# Fitting a nanobody to a Sphingobium exonuclease

The starting design is a 119-residue nanobody aimed at a 3'-5' exonuclease from Sphingobium. Every structure and binding outcome here is a computer prediction, not a measurement.

Target: MILDIATRIEVPKRGGAERQYRSPVRSLVCEGIVAVAMLEFEVDQEGFCSNFSLESMDRRMAGESAVVVKAERKLAALLKNEGALIMHHGRRDLAALRLAALRHFHFSIGGAVNWLIDDQGGYFDLVTMLASGTGEEDEFRDLVARFGGGLKSPQTLPVGPVRRERVTAEVNVVQAMMVYLHLLAEIRRSFQPLSHGMMALTDFISSRSSSSPHLIQLLETEVFKTFDTIPF

Starting nanobody: QVQLVESGGGLVQAGGSLRLSCTASGRGASSYSMAWFRQAPGKEREFLATVGPSGKSAYYMDSVKGRFTISRDKGKNTVYLQMDSLKPEDTAVYYCTARNYGIIPLSYWGQGTQVTVSS

Predicted starting complex, target first:
């Protein structure tokens, strides 16, 4: 599963000087969960990916608490099924999710996130693996662009900022999937996992044209065009 | 090439306790997460608990939380499952697993150990 968590700094109104406080602990406490996107798929030992599903939620749909619960339940199900977690901003996003669970008193369902943070046996970060940088969002965008998956002129939906974050998170997990497919090809020393996975991902995006119309623009990127014309 | 050797299964009365152990050996075994599963006759395998390579934290299924404790001896690459307040419903074959959560997940399974809880 590929997970992206959209966050926003939630600055208290009292004490404007507190907004400039640079403690790592205070910075994490100020971040609120806006949206999550989760791309699930299966991968076999040959590196062939199938059975794509995409779920997302933003805090305008049902509040921050419901977004946290949805992410936590998906992480718990992933661990029960021995699934792997892939992120591109994992350390920050999981920490924000953990703090949000504490703010909402989700003590009984926070165990999966706690395990992932405290003992990192269950996930890896694409930016940390493939880039020498800090795991900043710009490094992920540069990584996506290097594989030909960058949006040159991204269409913005006429929607509020919260829904825009959910839409962006959905784009991010699909772009992360494209990066992951290149890793599978490298590991297998074969073009076939990449070719097969990109075709399956193209079919998946096309099947969601009504529910996720913003994903259709990805089909016009260099990488997706390259694999749209390749036969088996 | 991780090998798993399970021990500590047997017959126990309801309300009793049992401790399972599993030793992982082979290249990279210390970097794997370890878990316990069980399978009762005619049922699907059920995840119980996992602990990461550091042994620092564990995750439990709700059905066993508070009765079962997973722990790891990092120096010995040995995982333990302490089972307390055992019920007849806990009767199953218990499996130890070792898994990486890398780019392509790899999973190794023990042969299983029988636990029987009599009323």
């Amino acid at each position: 599963m590929i997970l992206d968590i959209a966050t926003r700094i939630e600055v208290p109104k009292r004490g404007g000087a507190e907004r400039q406080y640079r403690s790592p602990v205070r910075s994490l406490v100020c971040e609120g969960i806006v949206a999550v996107a989760m791309l699930e798929f299966e991968v076999d030992q040959e590196g062939f990916c199938s059975n794509f599903s995409l779920e997302s939620m933003d805090r305008r749909m049902a509040g921050e608490s419901a977004v946290v619960v949805k992410a936590e339940r998906k992480l718990a199900a992933l661990l029960k099924n021995e699934g792997a977690l892939i992120m591109h901003h994992g350390r920050r996003d999981l920490a924000a999710l953990r703090l949000a669970a504490l703010r909402h008193f989700h003590f009984s369902i926070g165990g999966a996130v706690n395990w992932l943070i405290d003992d990192q046996g269950g996930y890896f970060d694409l930016v940390t693996m493939l880039a020498s940088g800090t795991g900043e969002e710009d490094e992920f965008r540069d990584l996506v662009a290097r594989f030909g998956g960058g949006l040159k002129s991204p269409q913005t939906l006429p929607v509020g900022p919260v829904r825009r974050e959910r839409v962006t998170a959905e784009v991010n997990v699909v772009q992360a999937m494209m990066v992951y497919l290149h890793l599978l090809a490298e590991i297998r020393r074969s073009f076939q996992p990449l070719s097969h996975g990109m075709m399956a991902l193209t079919d998946f995006i096309s099947s969601r044209s009504s529910s996720s119309p913003h994903l259709i623009q990805l089909l016009e990127t260099e990488v997706f065009k390259t694999f749209d014309t390749i036969p088996f | 090439q991780v090998q798993l050797v399970e021990s500590g299964g047997g017959l126990v009365q309801a309300g009793g306790s049992l401790r399972l152990s599993c030793t992982a050996s082979g290249r990279g075994a210390s970097s794997y997460s370890m878990a316990w599963f069980r399978q009762a006759p005619g049922k699907e395998r059920e995840f119980l608990a996992t602990v990461g390579p550091s042994g620092k934290s564990a995750y439990y299924m709700d059905s066993v939380k508070g009765r079962f404790t997973i722990s790891r001896d990092k120096g010995k690459n040995t995982v333990y499952l302490q089972m307390d307040s055992l019920k007849p419903e806990d009767t199953a074959v218990y499996y130890c697993t070792a898994r990486n959560y890398g780019i392509i997940p790899l999973s190794y399974w023990g042969q299983g150990t029988q636990v029987t809880v009599s009323s």

Numbering runs sequentially along each chain, with no antibody scheme. The nanobody's CDR2 loop lies along the target's W115 and D119. CDR3 sets I103 and I104 against the target helix running through Y180 and R188, while its R99 pairs with the target's E82. All substitutions are in the nanobody, and each mutant is compared with the parent, the best design so far.

## The CDR2 and CDR3 contacts

Would S54H be worth keeping for binding purposes?

Result: Not especially; predicted binding barely changes. In CDR2, histidine gives up serine's side-chain hydrogen bond to the target's D119 but rests against that residue and keeps the backbone bond. The hydroxyl seems replaceable, and the parent stays.

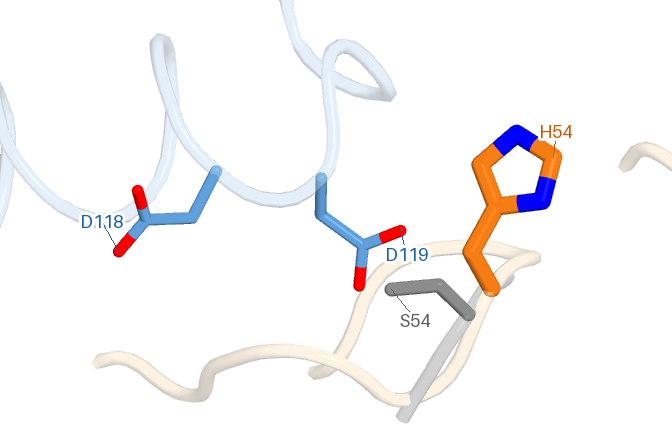
S54H beside the target's D118 and D119, with the old side chain gray, the new one orange and target residues blue. In every panel, a dashed line is a polar contact in that particular model; the text follows the consensus of the predictions, so the two can differ.

Does S57R+Y59Q+I103F damage binding?

Result: It does; predicted binding suffers badly. In the parent, S57 hydrogen-bonds through the backbone to the target's W115, Y59 covers W115 and its neighbours, and I103 nestles among hydrophobic target residues including F124 and L183. The mutant cannot be placed reliably, so no single substitution can be blamed.

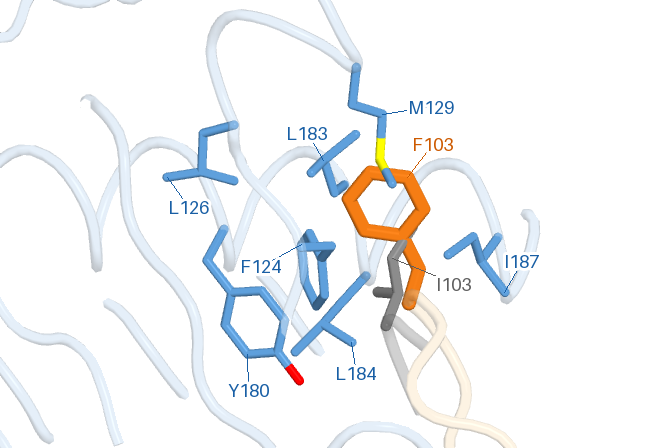
I103F laid onto the parent's pose, among target residues including F124, Y180 and L183.

Is binding preserved, improved or reduced following R99H?

Result: Preserved, in the prediction. Histidine still leans on the target's E82 but loses arginine's salt bridge and its hydrogen bond to the E82 backbone. That charge pair apparently contributes little, and the parent stays.

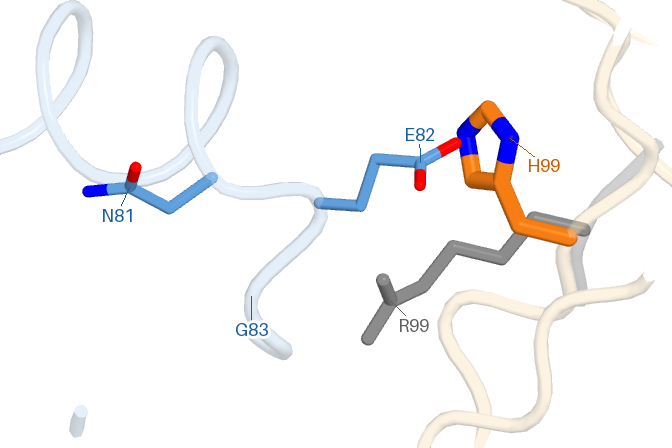
R99H beside the target's N81, E82 and G83.

Is G102Y+S107H bad news for binding?

Result: Yes, modelled binding falls. In CDR3, tyrosine only grazes the target's F124, as glycine did. Histidine makes fuller contact with the target's E82, while the nanobody's S33 slips off W115. The added bulk may shift the loop, though either substitution could be responsible.

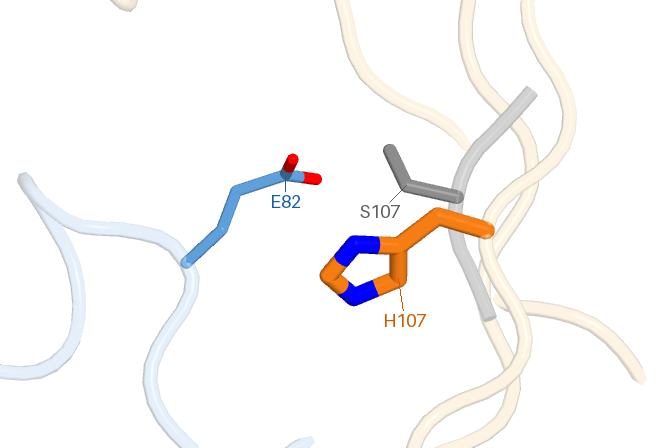
S107H next to the target's E82.

## Around the target's W115 and E82

Would one expect A58W to bind less well than the parent?

Result: Yes, far weaker binding is expected. A58 in CDR2 only brushes the target's W115, and with tryptophan there, no dependable pose emerges. A large ring probably cannot fit without disturbing the contacts of the flanking S57 and Y59.

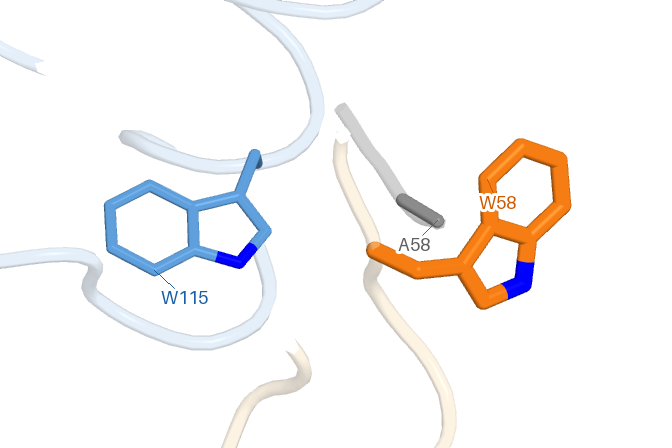
A58W near the target's W115.

Is T97R a gain, a loss or neutral?

Result: A predicted loss. At the base of CDR3, arginine turns a glancing contact with the target's E82 into a salt bridge, but R99 loses its own. The nanobody's I104 gains the target's Q45, while F47 and Y59 lose the target's K80 and G111, respectively. The arginines may be competing for one carboxylate and unsettling their surroundings.

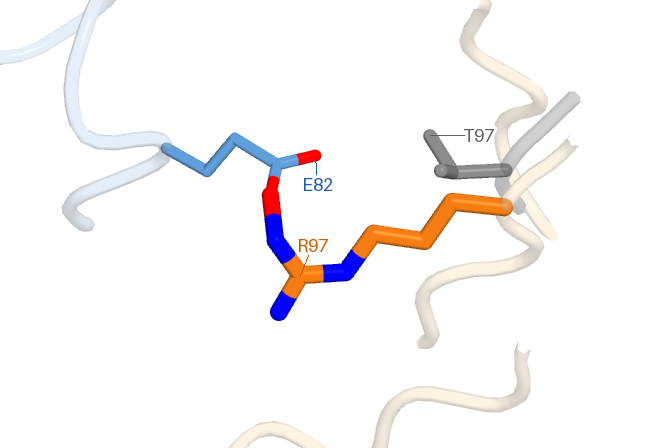
T97R beside the target's E82.

If K56R+Y59R were adopted, would it be worth keeping?

Result: No, predicted binding declines steeply, and the mutant finds no convincing placement. K56 had only skimmed the target's D118 and D119, whereas Y59 lay across its L79, G111, A112 and W115. A charged side chain seems ill suited to that nonpolar patch, but this pair does not isolate the effect.

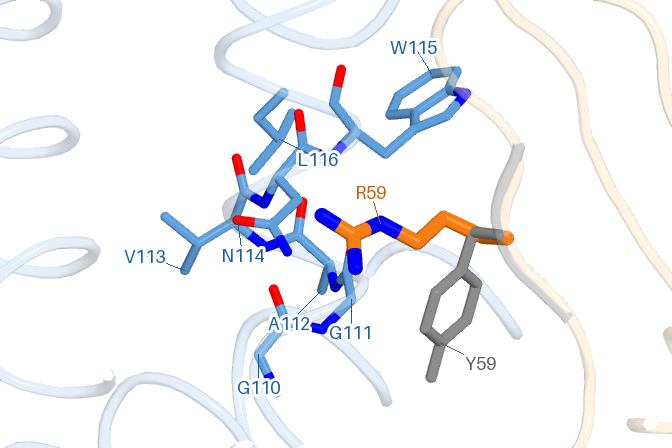
Y59R laid onto the parent's pose, near the target's G111, A112 and W115.

Does A58G harm binding?

Result: It doesn't; predicted binding improves, and this mutant becomes the parent. Glycine touches the target's W115 as lightly as alanine did. The nanobody's S33 and Y101 leave W115, while I103 picks up the target's L184. These contacts offer no clear explanation. Given the tryptophan result, position 58 may favor minimal bulk or a flexible backbone.

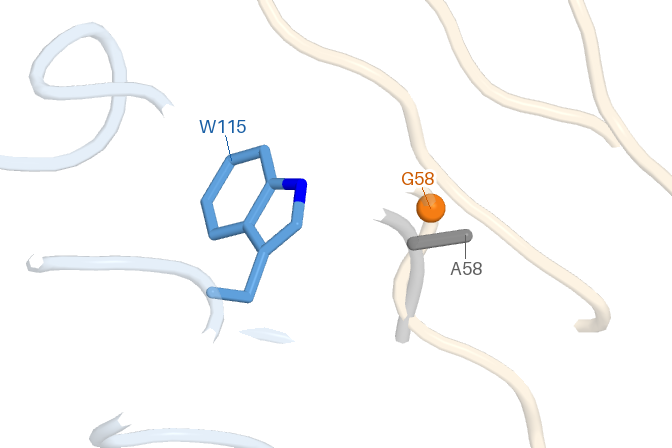
A58G near the target's W115.

Does Y59V preserve, improve or reduce binding?

Result: It sharply reduces predicted binding. Valine still reaches the target's W115 but loses L79, G111 and A112, and the nanobody's S57 loses its backbone bond to W115. Being nonpolar is evidently not enough. The patch seems to need tyrosine's broad ring, which also fits the mutants carrying glutamine or arginine here.

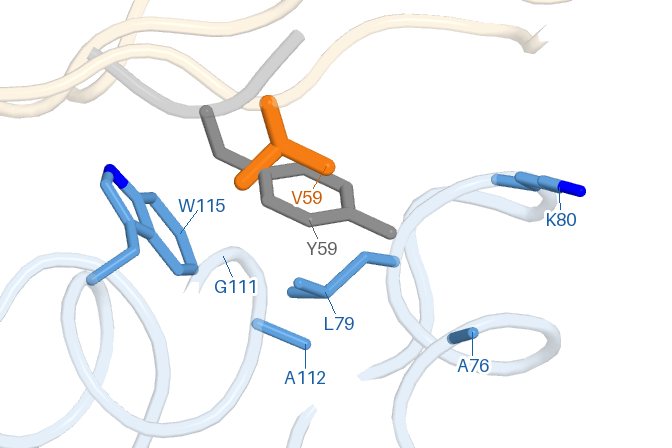
Y59V facing the target's L79, G111, A112 and W115.

Is G55F+G58D bad news?

Result: Yes, modelled binding suffers heavily. Phenylalanine makes no lasting contact where glycine grazed the target's D119, and aspartate stays at the fringe of W115. The nanobody's S57 trades its backbone bond to W115 for simple contact, and I103 loses the target's L184. Replacing both glycines may strain CDR2, though their effects cannot be separated.

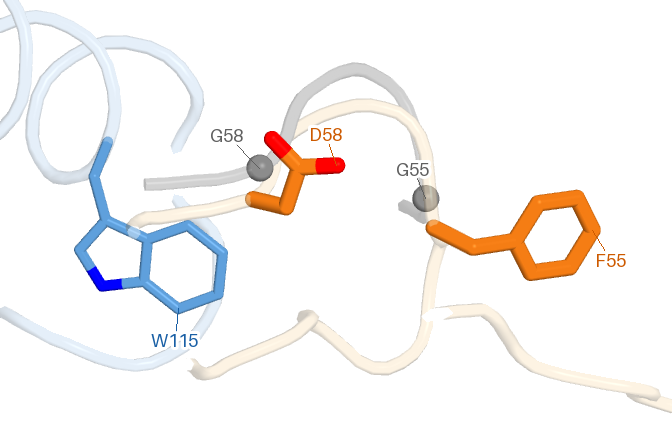
G55F+G58D with the target's W115.

## CDR3 and the neighbouring loops

Should S54T+P105N+L106V bind less well than the parent?

Result: Yes, weaker binding is anticipated. Threonine keeps serine's hydrogen bonds to the target's D119. In CDR3, however, asparagine loosens proline's contact with the target's A84, and valine loses leucine's contact with Q45. The nanobody's I103, I104 and S107 also shed contacts, suggesting that the trouble lies in CDR3.

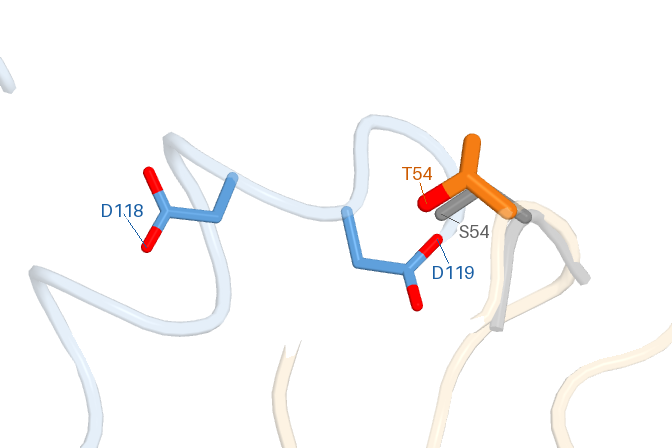
S54T beside the target's D118 and D119.

Is S33V+I103V a gain, a loss or neutral?

Result: A predicted gain, and the new parent. In CDR1, V33 exchanges serine's hydrogen bond to the target's G121 backbone for nonpolar contact with G121 and W115. The smaller V103 lets go of the target's F124 and M129 but retains L183, L184, I187 and the backbone bond to Y180. The nanobody's T97 also settles against the target's E82. Compact hydrophobic side chains seem to suit these spots, though neither valine can be credited alone.

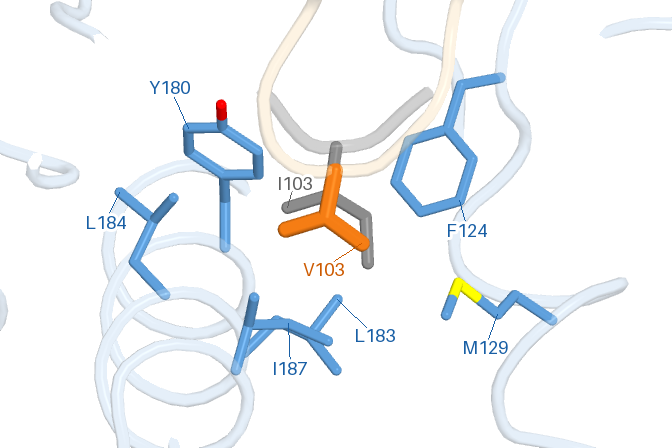
I103V among target residues including Y180, L183, L184 and I187.

Would I104L be worth adopting?

Result: Not especially; computed binding hardly moves, so the parent stays. Leucine keeps the target's Q45 and L184 but loses R188. The nanobody's M61 gains the target's K80, while T97 leaves E82. This site appears to accept either isomer.

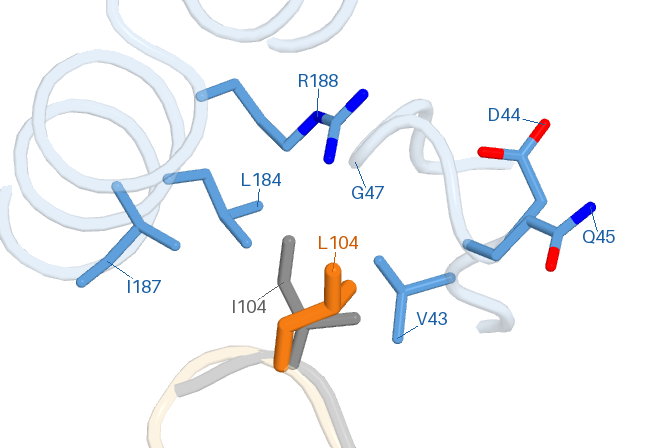
I104L near the target's Q45, L184 and R188.

Does A35Y+V51M+P53N damage binding?

Result: It does; predicted binding drops. In CDR1, tyrosine goes beyond alanine's faint contact to press on the target's E82 and hydrogen-bond to the L79 backbone. In CDR2, asparagine gains a backbone bond to the target's D119, and methionine remains as peripheral as valine. The new bonds do not explain the drop; crowding near E82 or losing proline's rigidity might.

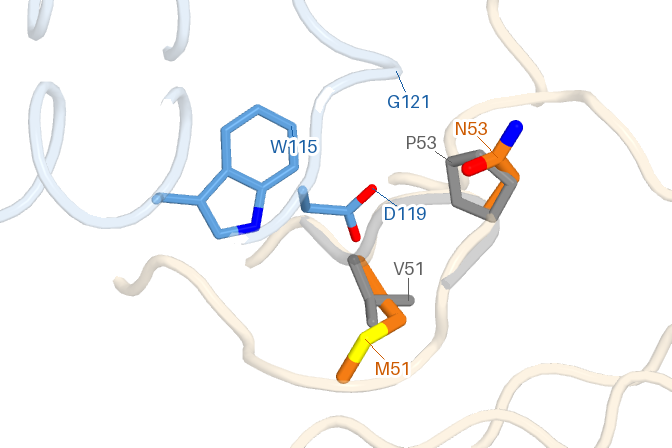
P53N and V51M near the target's W115, D119 and G121.

Is binding preserved, improved or reduced by Y101V+I104L+L106E?

Result: Improved, in the prediction, and the mutant becomes the parent. V101 lies along the target's G121, G122 and Y123, where tyrosine touched A84 and G122. L104 keeps the target's Q45 and exchanges L184 and R188 for I187, while E106 only skims Q45, which leucine had rested on. The nanobody's K56 and S57 also engage the target's D118. Since I104L alone is neutral, the gain probably involves one or both of the others, perhaps through a closer fit of the smaller valine.

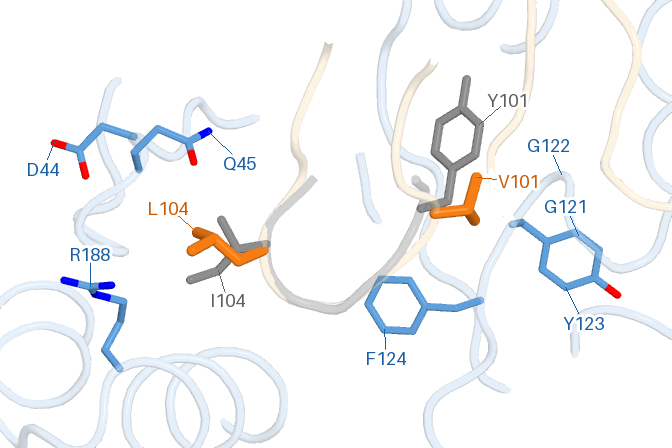
I104L and Y101V near the target's Q45, G121, G122 and Y123.

## The whole interface

The best design carries S33V+A58G+Y101V+I103V+I104L+L106E. It has a confidently modelled interface and is predicted to bind far better than the start.

Final nanobody: QVQLVESGGGLVQAGGSLRLSCTASGRGASSYVMAWFRQAPGKEREFLATVGPSGKSGYYMDSVKGRFTISRDKGKNTVYLQMDSLKPEDTAVYYCTARNVGVLPESYWGQGTQVTVSS

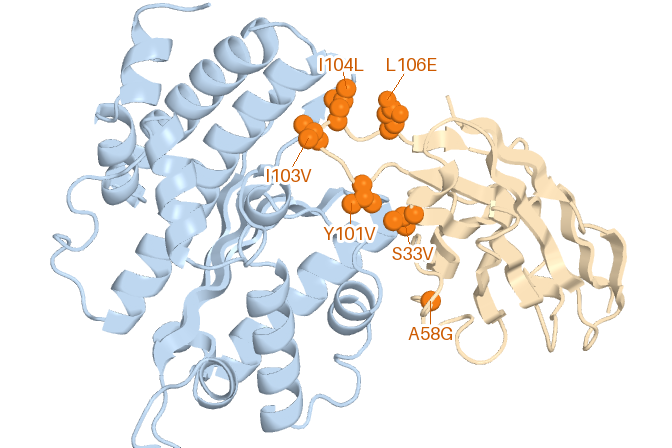
The final complex, with the target pale blue, the nanobody pale orange and side chains that differ from the start as orange spheres.

The predictions favor a broad aromatic side chain at nanobody position 59, covering the target's patch from L79 to W115, with glycine beside it at 58. CDR2 holds the target's W115 and D119 largely through backbone hydrogen bonds, and position 54 tolerates histidine as well as serine.

They also favor compact hydrophobic side chains, although these gains come from combined substitutions: valine at 33 against the target's W115, at 101 along its G121 to Y123 loop, and at 103 against its Y180 helix. Position 104 accepts isoleucine or leucine, and P105, resting on the target's A84, is prudent to keep.

The changes to avoid, on these predictions, are shrinking Y59, putting bulk at 58 and adding an arginine at 97. Extra contacts with the target's E82 bring no predicted benefit on their own account, so fit across the nonpolar surfaces looks like the better priority.